# Study Questions: Antibody Replacements Against a STAS Domain-Containing Protein

Target, a bacterial STAS domain-containing protein: MRAAMPEYYEIKIMGHLDLHWSDWFAGMKLTHLEGDETLLAGTLPDQAALHSLLERIRDLNLTLILVNCGSPSTQDADKNNKE

Starting antibody Fv, heavy-chain then light-chain, each numbered sequentially from its own first residue: VH: DVQLQESGPSLVKPSQTLSLTCSVTGDPRGLYHLSWIRKFPGNRLEYMGYVSLLGYPGYNPSLKSRISITRDTSKNQYYLDLNSVTTEDTATYYCANDDLDYWGQGTLVTVSA VL: DIVLTQSPATLSVTPGNSVSLSCRASQSVSNELHWYQQKSHESPRLLIKYASELLSGIPSRFSGSGSGTDFTLSINSVETEDFGMYFCQQEYQYPYTFGGGTKLEIK

Co-folded model of the target and the binder:
Amino acid sequence: MRAAMPEYYEIKIMGHLDLHWSDWFAGMKLTHLEGDETLLAGTLPDQAALHSLLERIRDLNLTLILVNCGSPSTQDADKNNKE
Amino acid sequence: DVQLQESGPSLVKPSQTLSLTCSVTGDPRGLYHLSWIRKFPGNRLEYMGYVSLLGYPGYNPSLKSRISITRDTSKNQYYLDLNSVTTEDTATYYCANDDLDYWGQGTLVTVSA
Amino acid sequence: DIVLTQSPATLSVTPGNSVSLSCRASQSVSNELHWYQQKSHESPRLLIKYASELLSGIPSRFSGSGSGTDFTLSINSVETEDFGMYFCQQEYQYPYTFGGGTKLEIK
Repeated sequence: MRAAMPEYYEIKIMGHLDLHWSDWFAGMKLTHLEGDETLLAGTLPDQAALHSLLERIRDLNLTLILVNCGSPSTQDADKNNKE
Repeated sequence: DVQLQESGPSLVKPSQTLSLTCSVTGDPRGLYHLSWIRKFPGNRLEYMGYVSLLGYPGYNPSLKSRISITRDTSKNQYYLDLNSVTTEDTATYYCANDDLDYWGQGTLVTVSA
Repeated sequence: DIVLTQSPATLSVTPGNSVSLSCRASQSVSNELHWYQQKSHESPRLLIKYASELLSGIPSRFSGSGSGTDFTLSINSVETEDFGMYFCQQEYQYPYTFGGGTKLEIK
């Protein structure tokens, strides 16, 4: 197993989510998009956190459209990198 | 604190492309996407769109055929291009963070012959 | 698009008096309604998010209420620094939209 490192994710789902649900989705920033889609964006500490989040999406019967992971200047998003 | 600053020309001729830059300095924590908003004469505000850290844009459908919002990760800069402008595009243009609680100072762009 | 109608368009008040500003949405926006202040030559400043959540550093004389379609911004005992434009903004449905504004001015 390689060492866990925080990574920045952008996850898109079908459907409208109440923006107050951020804590339920690991503190991800929720943004309503055109086409009745919702974007979840933020830093997750490791792969276990990602899979936990995807499991919550599945448990709520939400349609997952895509998951993108990036390594650009995500260290600048320090709030989600702590802890 | 994050600081946002718009820059670009203050005068653009009709039919040309309006191009603006938003420079981000200071503490960028909590900036997951960058938004552009404009304020027309008469105090009407219009949300134009955003671009995410990974380069995914979302545009106001009213502008979809004319707008492009992009990001240069190496310079921590964000760009607005609005094509085929008319005098109706005269406005003060702002960039802002995703929560719309940090705004640039705004830049007035006038579209006239 | 969701239309936000603010009233009154202009509100003249003597400092020390209290005022209420109205924002009405063309359809329910749940509580995803935010309030901004914009003074002359300044950028908009977020005051209240989610209808009633006062941002850190905003004076407690500001408060917000409402849900669904009817929202109110209240300023208790208006101070001279409060004069300017006030806008509501909805985040419920893309594209986000703003109200036409209420100008708060000295009587």

All structures and binding effects described here are computed, not measured; they are plausible, but they remain predictions.

## Heavy-chain L54->H

Problem: Heavy-chain L54, in CDR-H2, packs against target Y8, E10, N68 and G70, and its backbone hydrogen-bonds to E10. What happens when histidine takes its place?

Solution: The replacement is predicted to weaken binding, so the parent sequence stays as it is. The model does not place H54 reliably, so its new contacts cannot be read. A likely reason is that histidine is more polar than leucine and suits this packed spot less well.

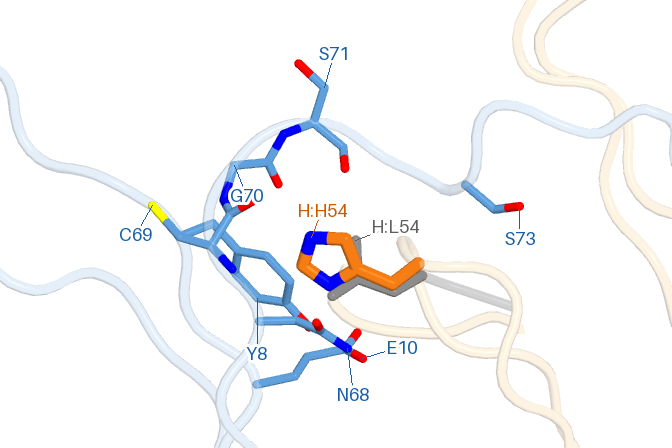
Heavy-chain L54->H, with the old side chain in gray, the new one in orange and target residues including Y8, E10, N68 and G70 in blue. Only one of the repeated predictions is pictured each time, with dashes for its possible hydrogen bonds; only those that persist from model to model count as bonds in the text.

## Light-chain N31->S

Problem: Light-chain N31, in CDR-L1, hydrogen-bonds to target H20. Serine is also polar, but shorter. Does the design notice?

Solution: Predicted binding is essentially unchanged, and N31 is kept. S31 makes no lasting contact with the target, so the hydrogen bond to H20 is gone. Presumably that single polar contact adds little in this parent sequence.

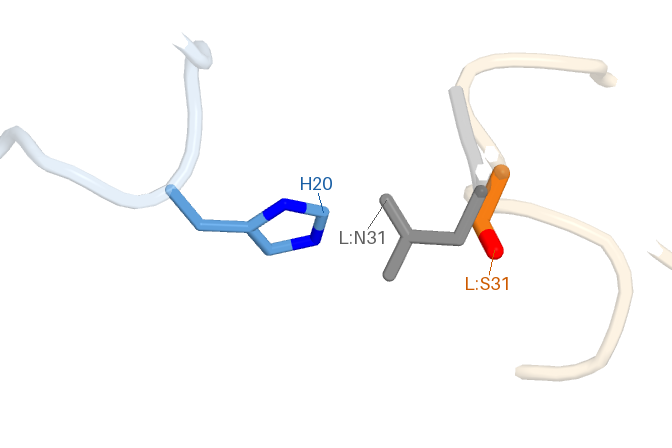
Light-chain N31->S beside target H20.

## Heavy-chain S52->I

Problem: Heavy-chain S52, in CDR-H2, hydrogen-bonds to target E10. Isoleucine is larger and cannot form that bond through its side chain. How does the trade turn out?

Solution: The predicted effect is neutral, and S52 remains. I52 packs against target E10 and L39 instead. Elsewhere, the side chains of heavy-chain Y50 and R71 gain hydrogen bonds to the backbones of E34 and P72, and the backbone of Y59 gains one to E34. The new contacts may simply offset the lost one.

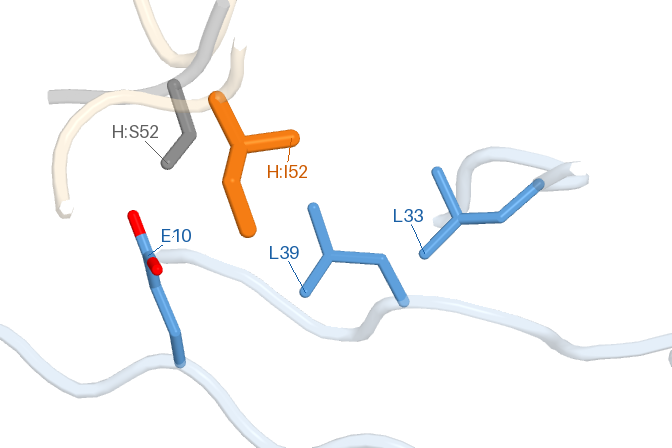
Heavy-chain S52->I near target E10, L33 and L39.

## Heavy-chain P28->R

Problem: Heavy-chain P28, in CDR-H1, has no steady contact with the target. Can a long, positively charged arginine find one?

Solution: No gain or loss is predicted, and P28 is retained. R28 has no steady target contact either, which fits the flat result.

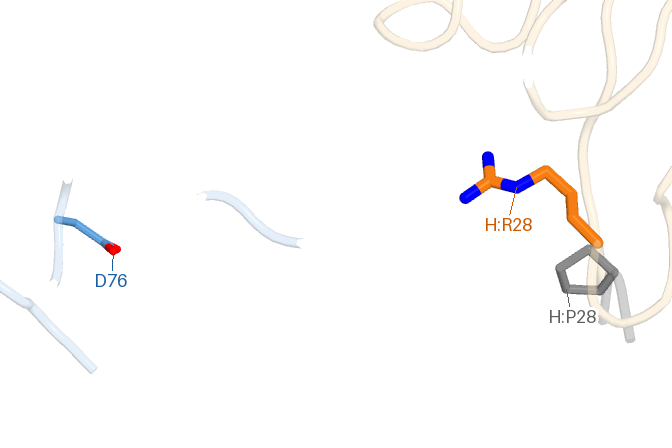
Heavy-chain P28->R, drawn with target D76.

## Heavy-chain P28->V and L54->F with light-chain Y94->S

Problem: Three replacements arrive together. P28 has no steady contact, L54 packs against target Y8, E10, N68 and G70, and light-chain Y94, in CDR-L3, packs against H32, L33 and E34. What does the combined design do?

Solution: It is predicted to bind much more weakly, and none of the three is adopted. The model gives no dependable placement for V28, F54 or S94, so the contacts cannot show which one does the harm. Serine is much smaller than tyrosine, so lost packing at position 94 is one possible contributor.

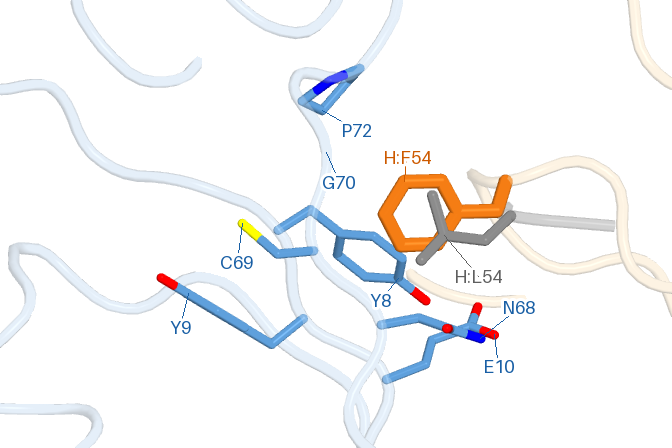
Heavy-chain L54->F, with target residues including Y8, E10, N68 and G70.

## Heavy-chain L54->K

Problem: Now L54 is replaced alone, by lysine, which is long and positively charged. Its surroundings are still target Y8, E10, N68 and G70. Could the nearby acid E10 make lysine welcome?

Solution: This replacement is predicted to impair binding severely, and L54 stays. K54 has no trustworthy modelled position, so no pairing with E10 can be claimed. Burying a charge where a nonpolar side chain packs is probably costly.

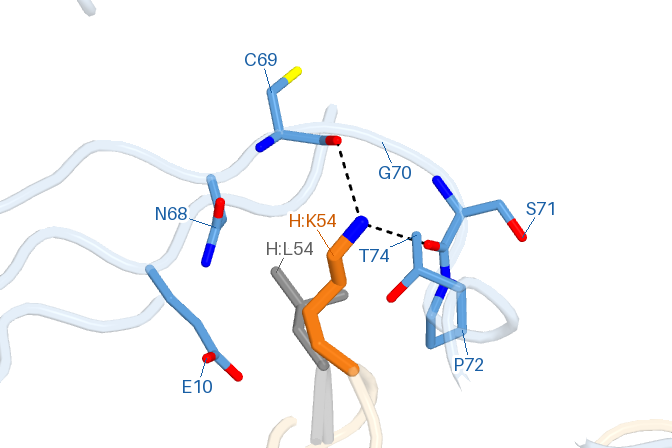
Heavy-chain L54->K, with target residues including E10, N68, C69 and G70.

## Heavy-chain L53->I

Problem: Heavy-chain L53, next door in CDR-H2, packs against target Y8, while its backbone hydrogen-bonds to E10. Isoleucine is equally nonpolar but branches differently. Does the shape matter?

Solution: The design is predicted to bind about as well as before, and L53 is kept. I53 still packs against Y8 and adds P72, but the backbone hydrogen bond to E10 disappears. Similar size and nonpolar character may explain the tolerance.

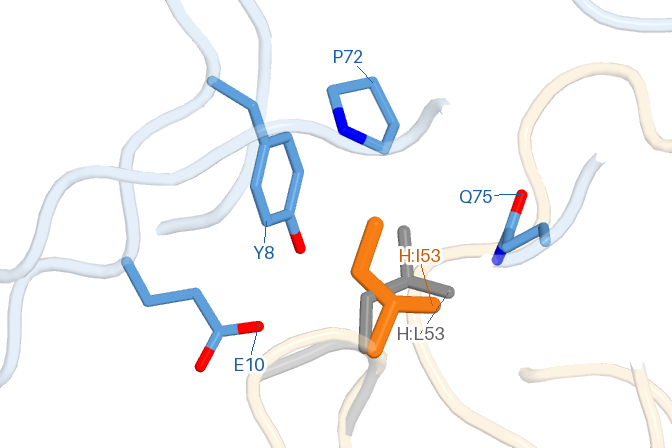
Heavy-chain L53->I near target Y8, E10 and P72.

## Light-chain Y50->I

Problem: Light-chain Y50, in CDR-L2, packs against target H20. Isoleucine gives up the aromatic ring. What follows?

Solution: There is little predicted difference, and Y50 remains. I50 loses H20 and only grazes target L19. The ring's contact with H20 seems to contribute little here.

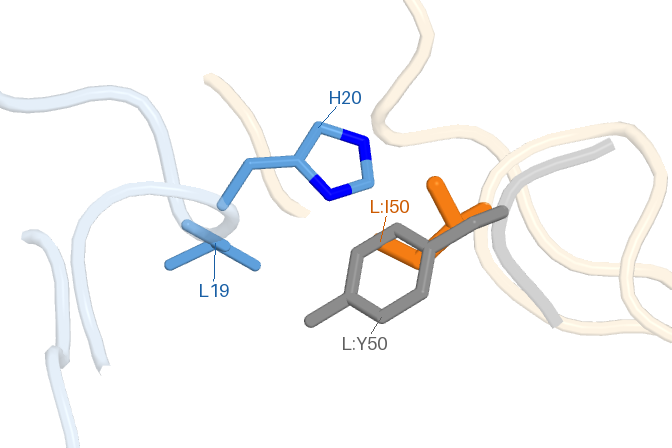
Light-chain Y50->I beside target L19 and H20.

## Heavy-chain Y56->L

Problem: Heavy-chain Y56, in CDR-H2, only brushes target E10. Leucine is smaller and fully nonpolar. Does it help or hurt?

Solution: The replacement is predicted to strengthen binding, and L56 enters the parent sequence. The antibody shifts on the target: L56 lies lightly against E10, K12 and L39, and L54 now also packs against C69, while light-chain N31 loses its hydrogen bond to H20. A nonpolar side chain may suit the neighborhood of L39, though such light contacts do not fully account for the gain.

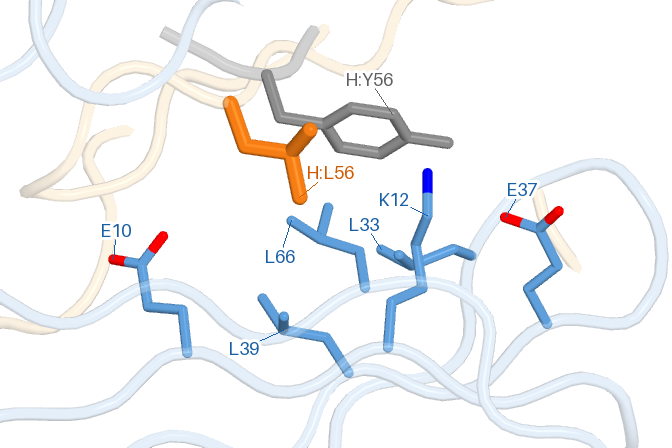
Heavy-chain Y56->L, with target residues including E10, K12 and L39.

## Light-chain N31->D

Problem: In the updated parent sequence, light-chain N31 is only loosely near target H20. Aspartate has almost the same size but carries a negative charge. What does the charge change?

Solution: The predicted effect is positive, and D31 is carried forward. D31 both hydrogen-bonds to H20 and packs against it. A negative charge can suit a histidine, which may carry some positive charge, and this is a plausible source of the gain.

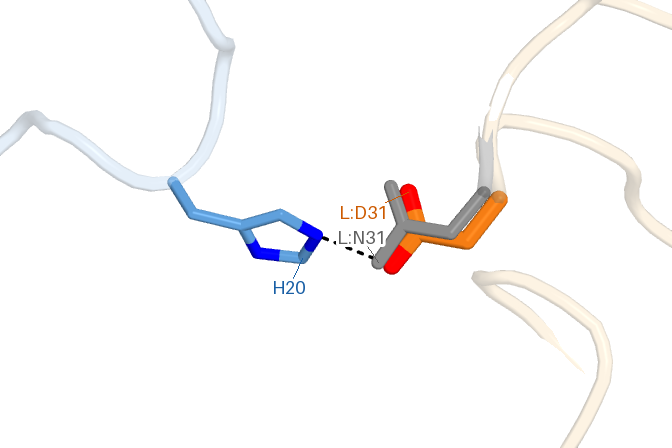
Light-chain N31->D beside target H20.

## Heavy-chain H33->F with light-chain Q93->I and Y94->Q

Problem: Heavy-chain H33, in CDR-H1, packs against target T31. In CDR-L3, Q93 has no steady contact and Y94 packs against L33 and E34. What happens when all three change?

Solution: The design is predicted to bind more tightly, and all three replacements join the parent sequence. F33 keeps its packing on T31, I93 packs against H16 and H32, and Q94 keeps L33 while its backbone hydrogen-bonds with that of H32. As the pose shifts, heavy-chain L56 packs on L39 and light-chain Y92 on H32, but light-chain E32 loses a hydrogen bond to H32 and Y50 loses H20. Extra nonpolar packing may help, but credit cannot be divided among the three.

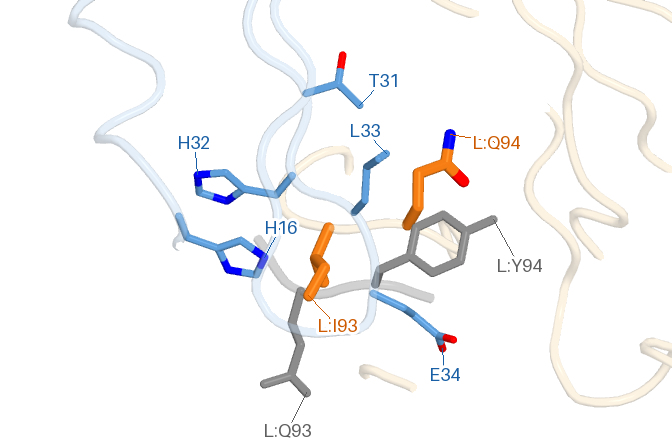
Light-chain Q93->I and Y94->Q, with target H16, T31, H32, L33 and E34.

## Heavy-chain Y32->L and Y50->R with light-chain Y96->R

Problem: Heavy-chain Y32, in CDR-H1, packs against target Y8, K29, A41 and G42. Heavy-chain Y50 and light-chain Y96 lie only lightly against L33 and T31. How does replacing all three tyrosines affect the design?

Solution: It is predicted to weaken binding drastically, and the parent sequence is unchanged. L32 keeps Y8 and K29 but loses A41 and G42. R50 gains packing on T31 and a hydrogen bond to the backbone of H32, whereas R96 has no steady contact. The pose moves, and light-chain Y92 and I93 lose their contacts with H32. Lost packing on both chains may outweigh the gains, but no single replacement can be blamed.

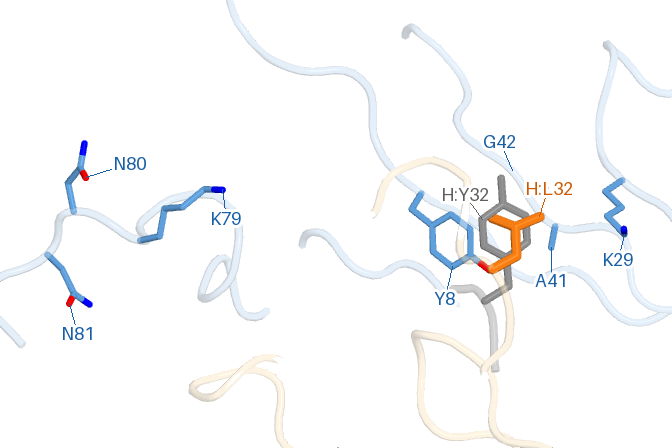
Heavy-chain Y32->L, with target residues including Y8, K29, A41 and G42.

## Heavy-chain Y32->F with light-chain P95->Y and Y96->R

Problem: Phenylalanine at heavy-chain 32 keeps the ring and drops only the hydroxyl. Alongside it, light-chain P95, which packs on target E34, becomes tyrosine, and Y96, lightly touching T31, becomes arginine. Does the design hold up?

Solution: The predicted effect is strongly negative, and none of these replacements is kept. F32 retains Y8, K29 and A41 but loses G42; Y95 and R96 make no steady contact. Light-chain Y50, E91 and Y92 gain packing on H20, L19 and H16, yet Y92 and I93 lose H32, and I93 also loses H16. Disrupted light-chain packing is a reasonable suspect, although the share of each replacement is unknown.

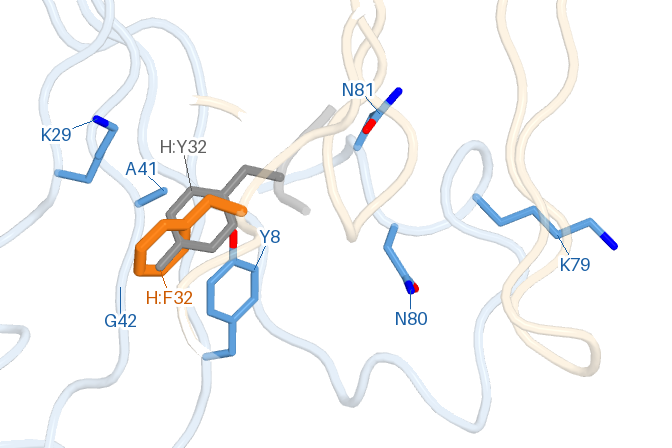
Heavy-chain Y32->F, with target residues including Y8, K29, A41 and G42.

## Heavy-chain S52->T

Problem: Heavy-chain S52 hydrogen-bonds to target E10. Threonine keeps the hydroxyl and adds a methyl group. Is that an advantage?

Solution: Predicted binding barely moves, and S52 stays. T52 keeps the hydrogen bond and also packs on E10, but heavy-chain L56 loses its packing on L39. The small gain and small loss may cancel.

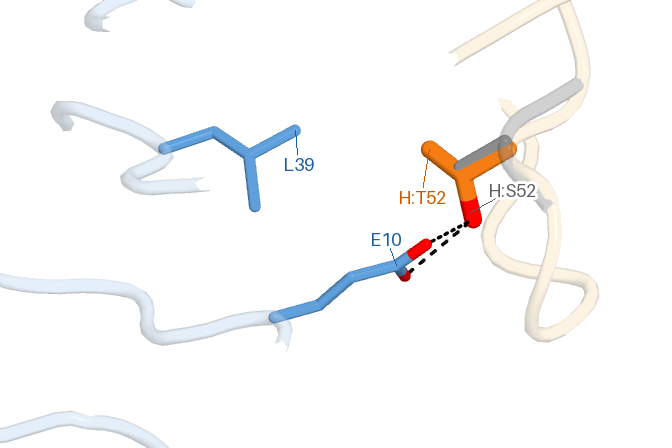
Heavy-chain S52->T near target E10 and L39.

## Light-chain L55->I

Problem: Light-chain L55, in CDR-L2, has no steady target contact. Does swapping it for isoleucine, another nonpolar residue, matter?

Solution: The design is predicted to perform about the same, and L55 is retained. I55 makes no steady contact either, and the change in chemistry is mild.

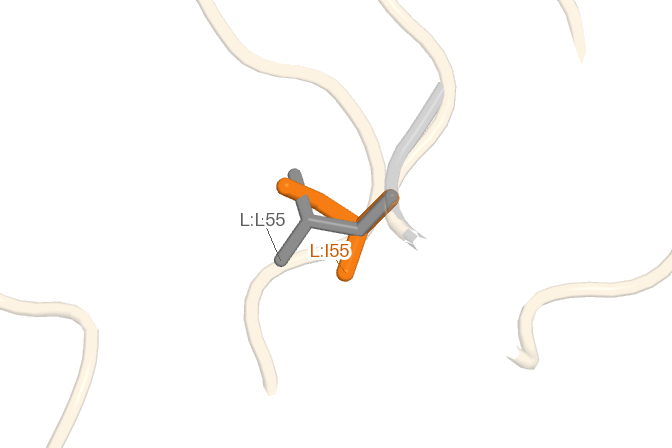
Light-chain L55->I, with no target residue close enough to be drawn.

## Heavy-chain L34->G

Problem: Heavy-chain L34, in CDR-H1, does not steadily touch the target. Glycine removes its side chain altogether. Is the position free to change?

Solution: The replacement is predicted to impair binding, and L34 remains. G34 touches nothing on the target, but nearby heavy-chain Y32 loses its packing on A41. Leucine's bulk may help support the loop from within, an inference that the contacts alone cannot settle.

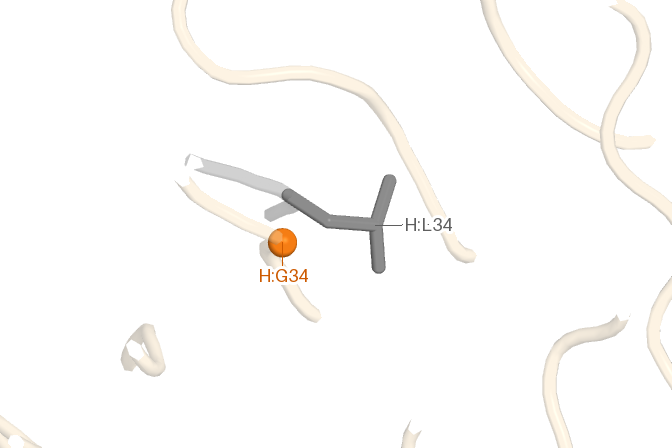
Heavy-chain L34->G, with no target residue close enough to be drawn.

## Heavy-chain L53->I in the updated parent sequence

Problem: The same replacement returns in a changed setting. L53 again packs on target Y8, with its backbone hydrogen-bonded to E10. Is the answer different now?

Solution: Once more, no real change in binding is predicted, and L53 is kept. I53 preserves both contacts this time, while heavy-chain Y32 loses G42. The two nonpolar side chains seem nearly interchangeable here.

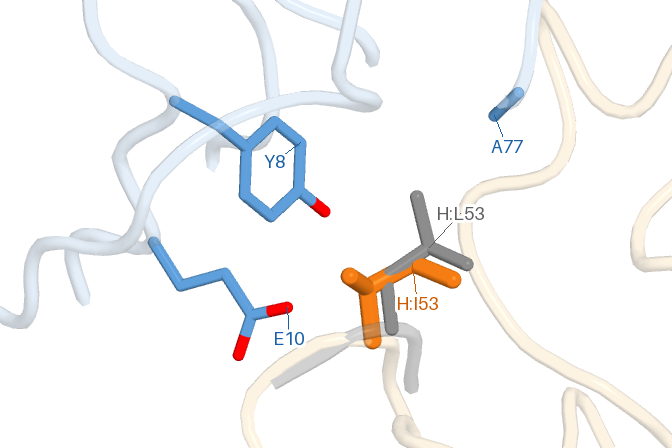
Heavy-chain L53->I in the updated parent sequence, near target Y8 and E10.

## Heavy-chain D99->G

Problem: Heavy-chain D99, in CDR-H3, forms a salt bridge with target K29. Glycine has no charge to offer. How much does the design depend on D99?

Solution: Its predicted binding stays level, and D99 is retained. G99 has no steady contact, but light-chain E91 forms a new salt bridge with K29. One acid may be standing in for another.

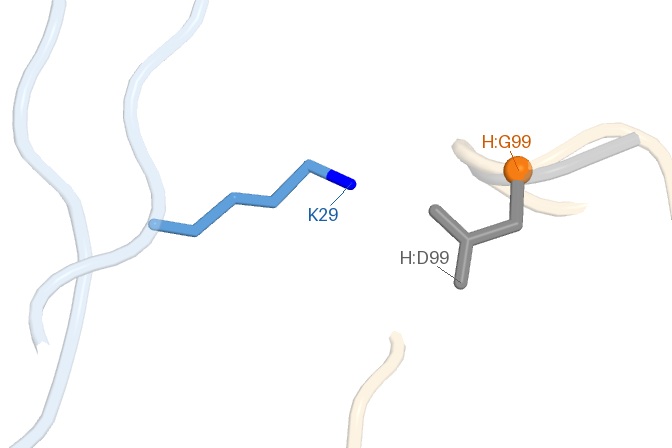
Heavy-chain D99->G beside target K29.

## The final sequence

The best design overall is the parent sequence carrying heavy-chain Y56->L and H33->F with light-chain N31->D, Q93->I and Y94->Q. It is predicted to bind far more tightly than the starting antibody.

Final antibody Fv, heavy-chain then light-chain: VH: DVQLQESGPSLVKPSQTLSLTCSVTGDPRGLYFLSWIRKFPGNRLEYMGYVSLLGLPGYNPSLKSRISITRDTSKNQYYLDLNSVTTEDTATYYCANDDLDYWGQGTLVTVSA VL: DIVLTQSPATLSVTPGNSVSLSCRASQSVSDELHWYQQKSHESPRLLIKYASELLSGIPSRFSGSGSGTDFTLSINSVETEDFGMYFCQQEYIQPYTFGGGTKLEIK

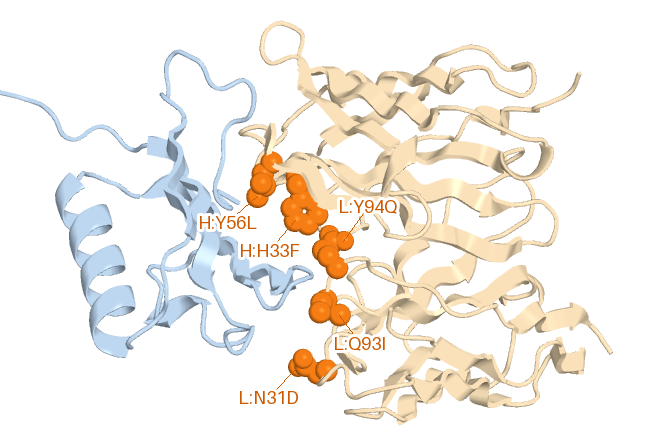
The whole final complex, with the target in pale blue, the binder in pale orange and the side chains that differ from the start as orange spheres.

## What this target wants from a binder

The predictions favor a nonpolar heavy-chain CDR-H2. Leucine at 54 sits among target Y8, E10, N68, C69 and G70, where histidine and lysine each score poorly alone; phenylalanine was tried only in company. Leucine at 56 is favored near L39. Positions 52 and 53 are more forgiving.

In CDR-H1, Y32 packs on Y8, K29, A41 and G42. Keeping it looks prudent, though both of its replacements came with others. L34 deserves its bulk despite touching nothing.

Target K29 calls for negative charge, which heavy-chain D98 and D99 supply, although D99 alone appears dispensable. Near H20, light-chain D31 is favored over asparagine. In CDR-L3, I93 and Q94 accompany a predicted gain around H16, H32 and L33, but they arrived together with heavy-chain F33.

What the predictions advise against is a polar or charged side chain at heavy-chain 54, glycine at heavy-chain 34, and, more tentatively, combinations that place arginine at light-chain 96 and disturb the packing on H32.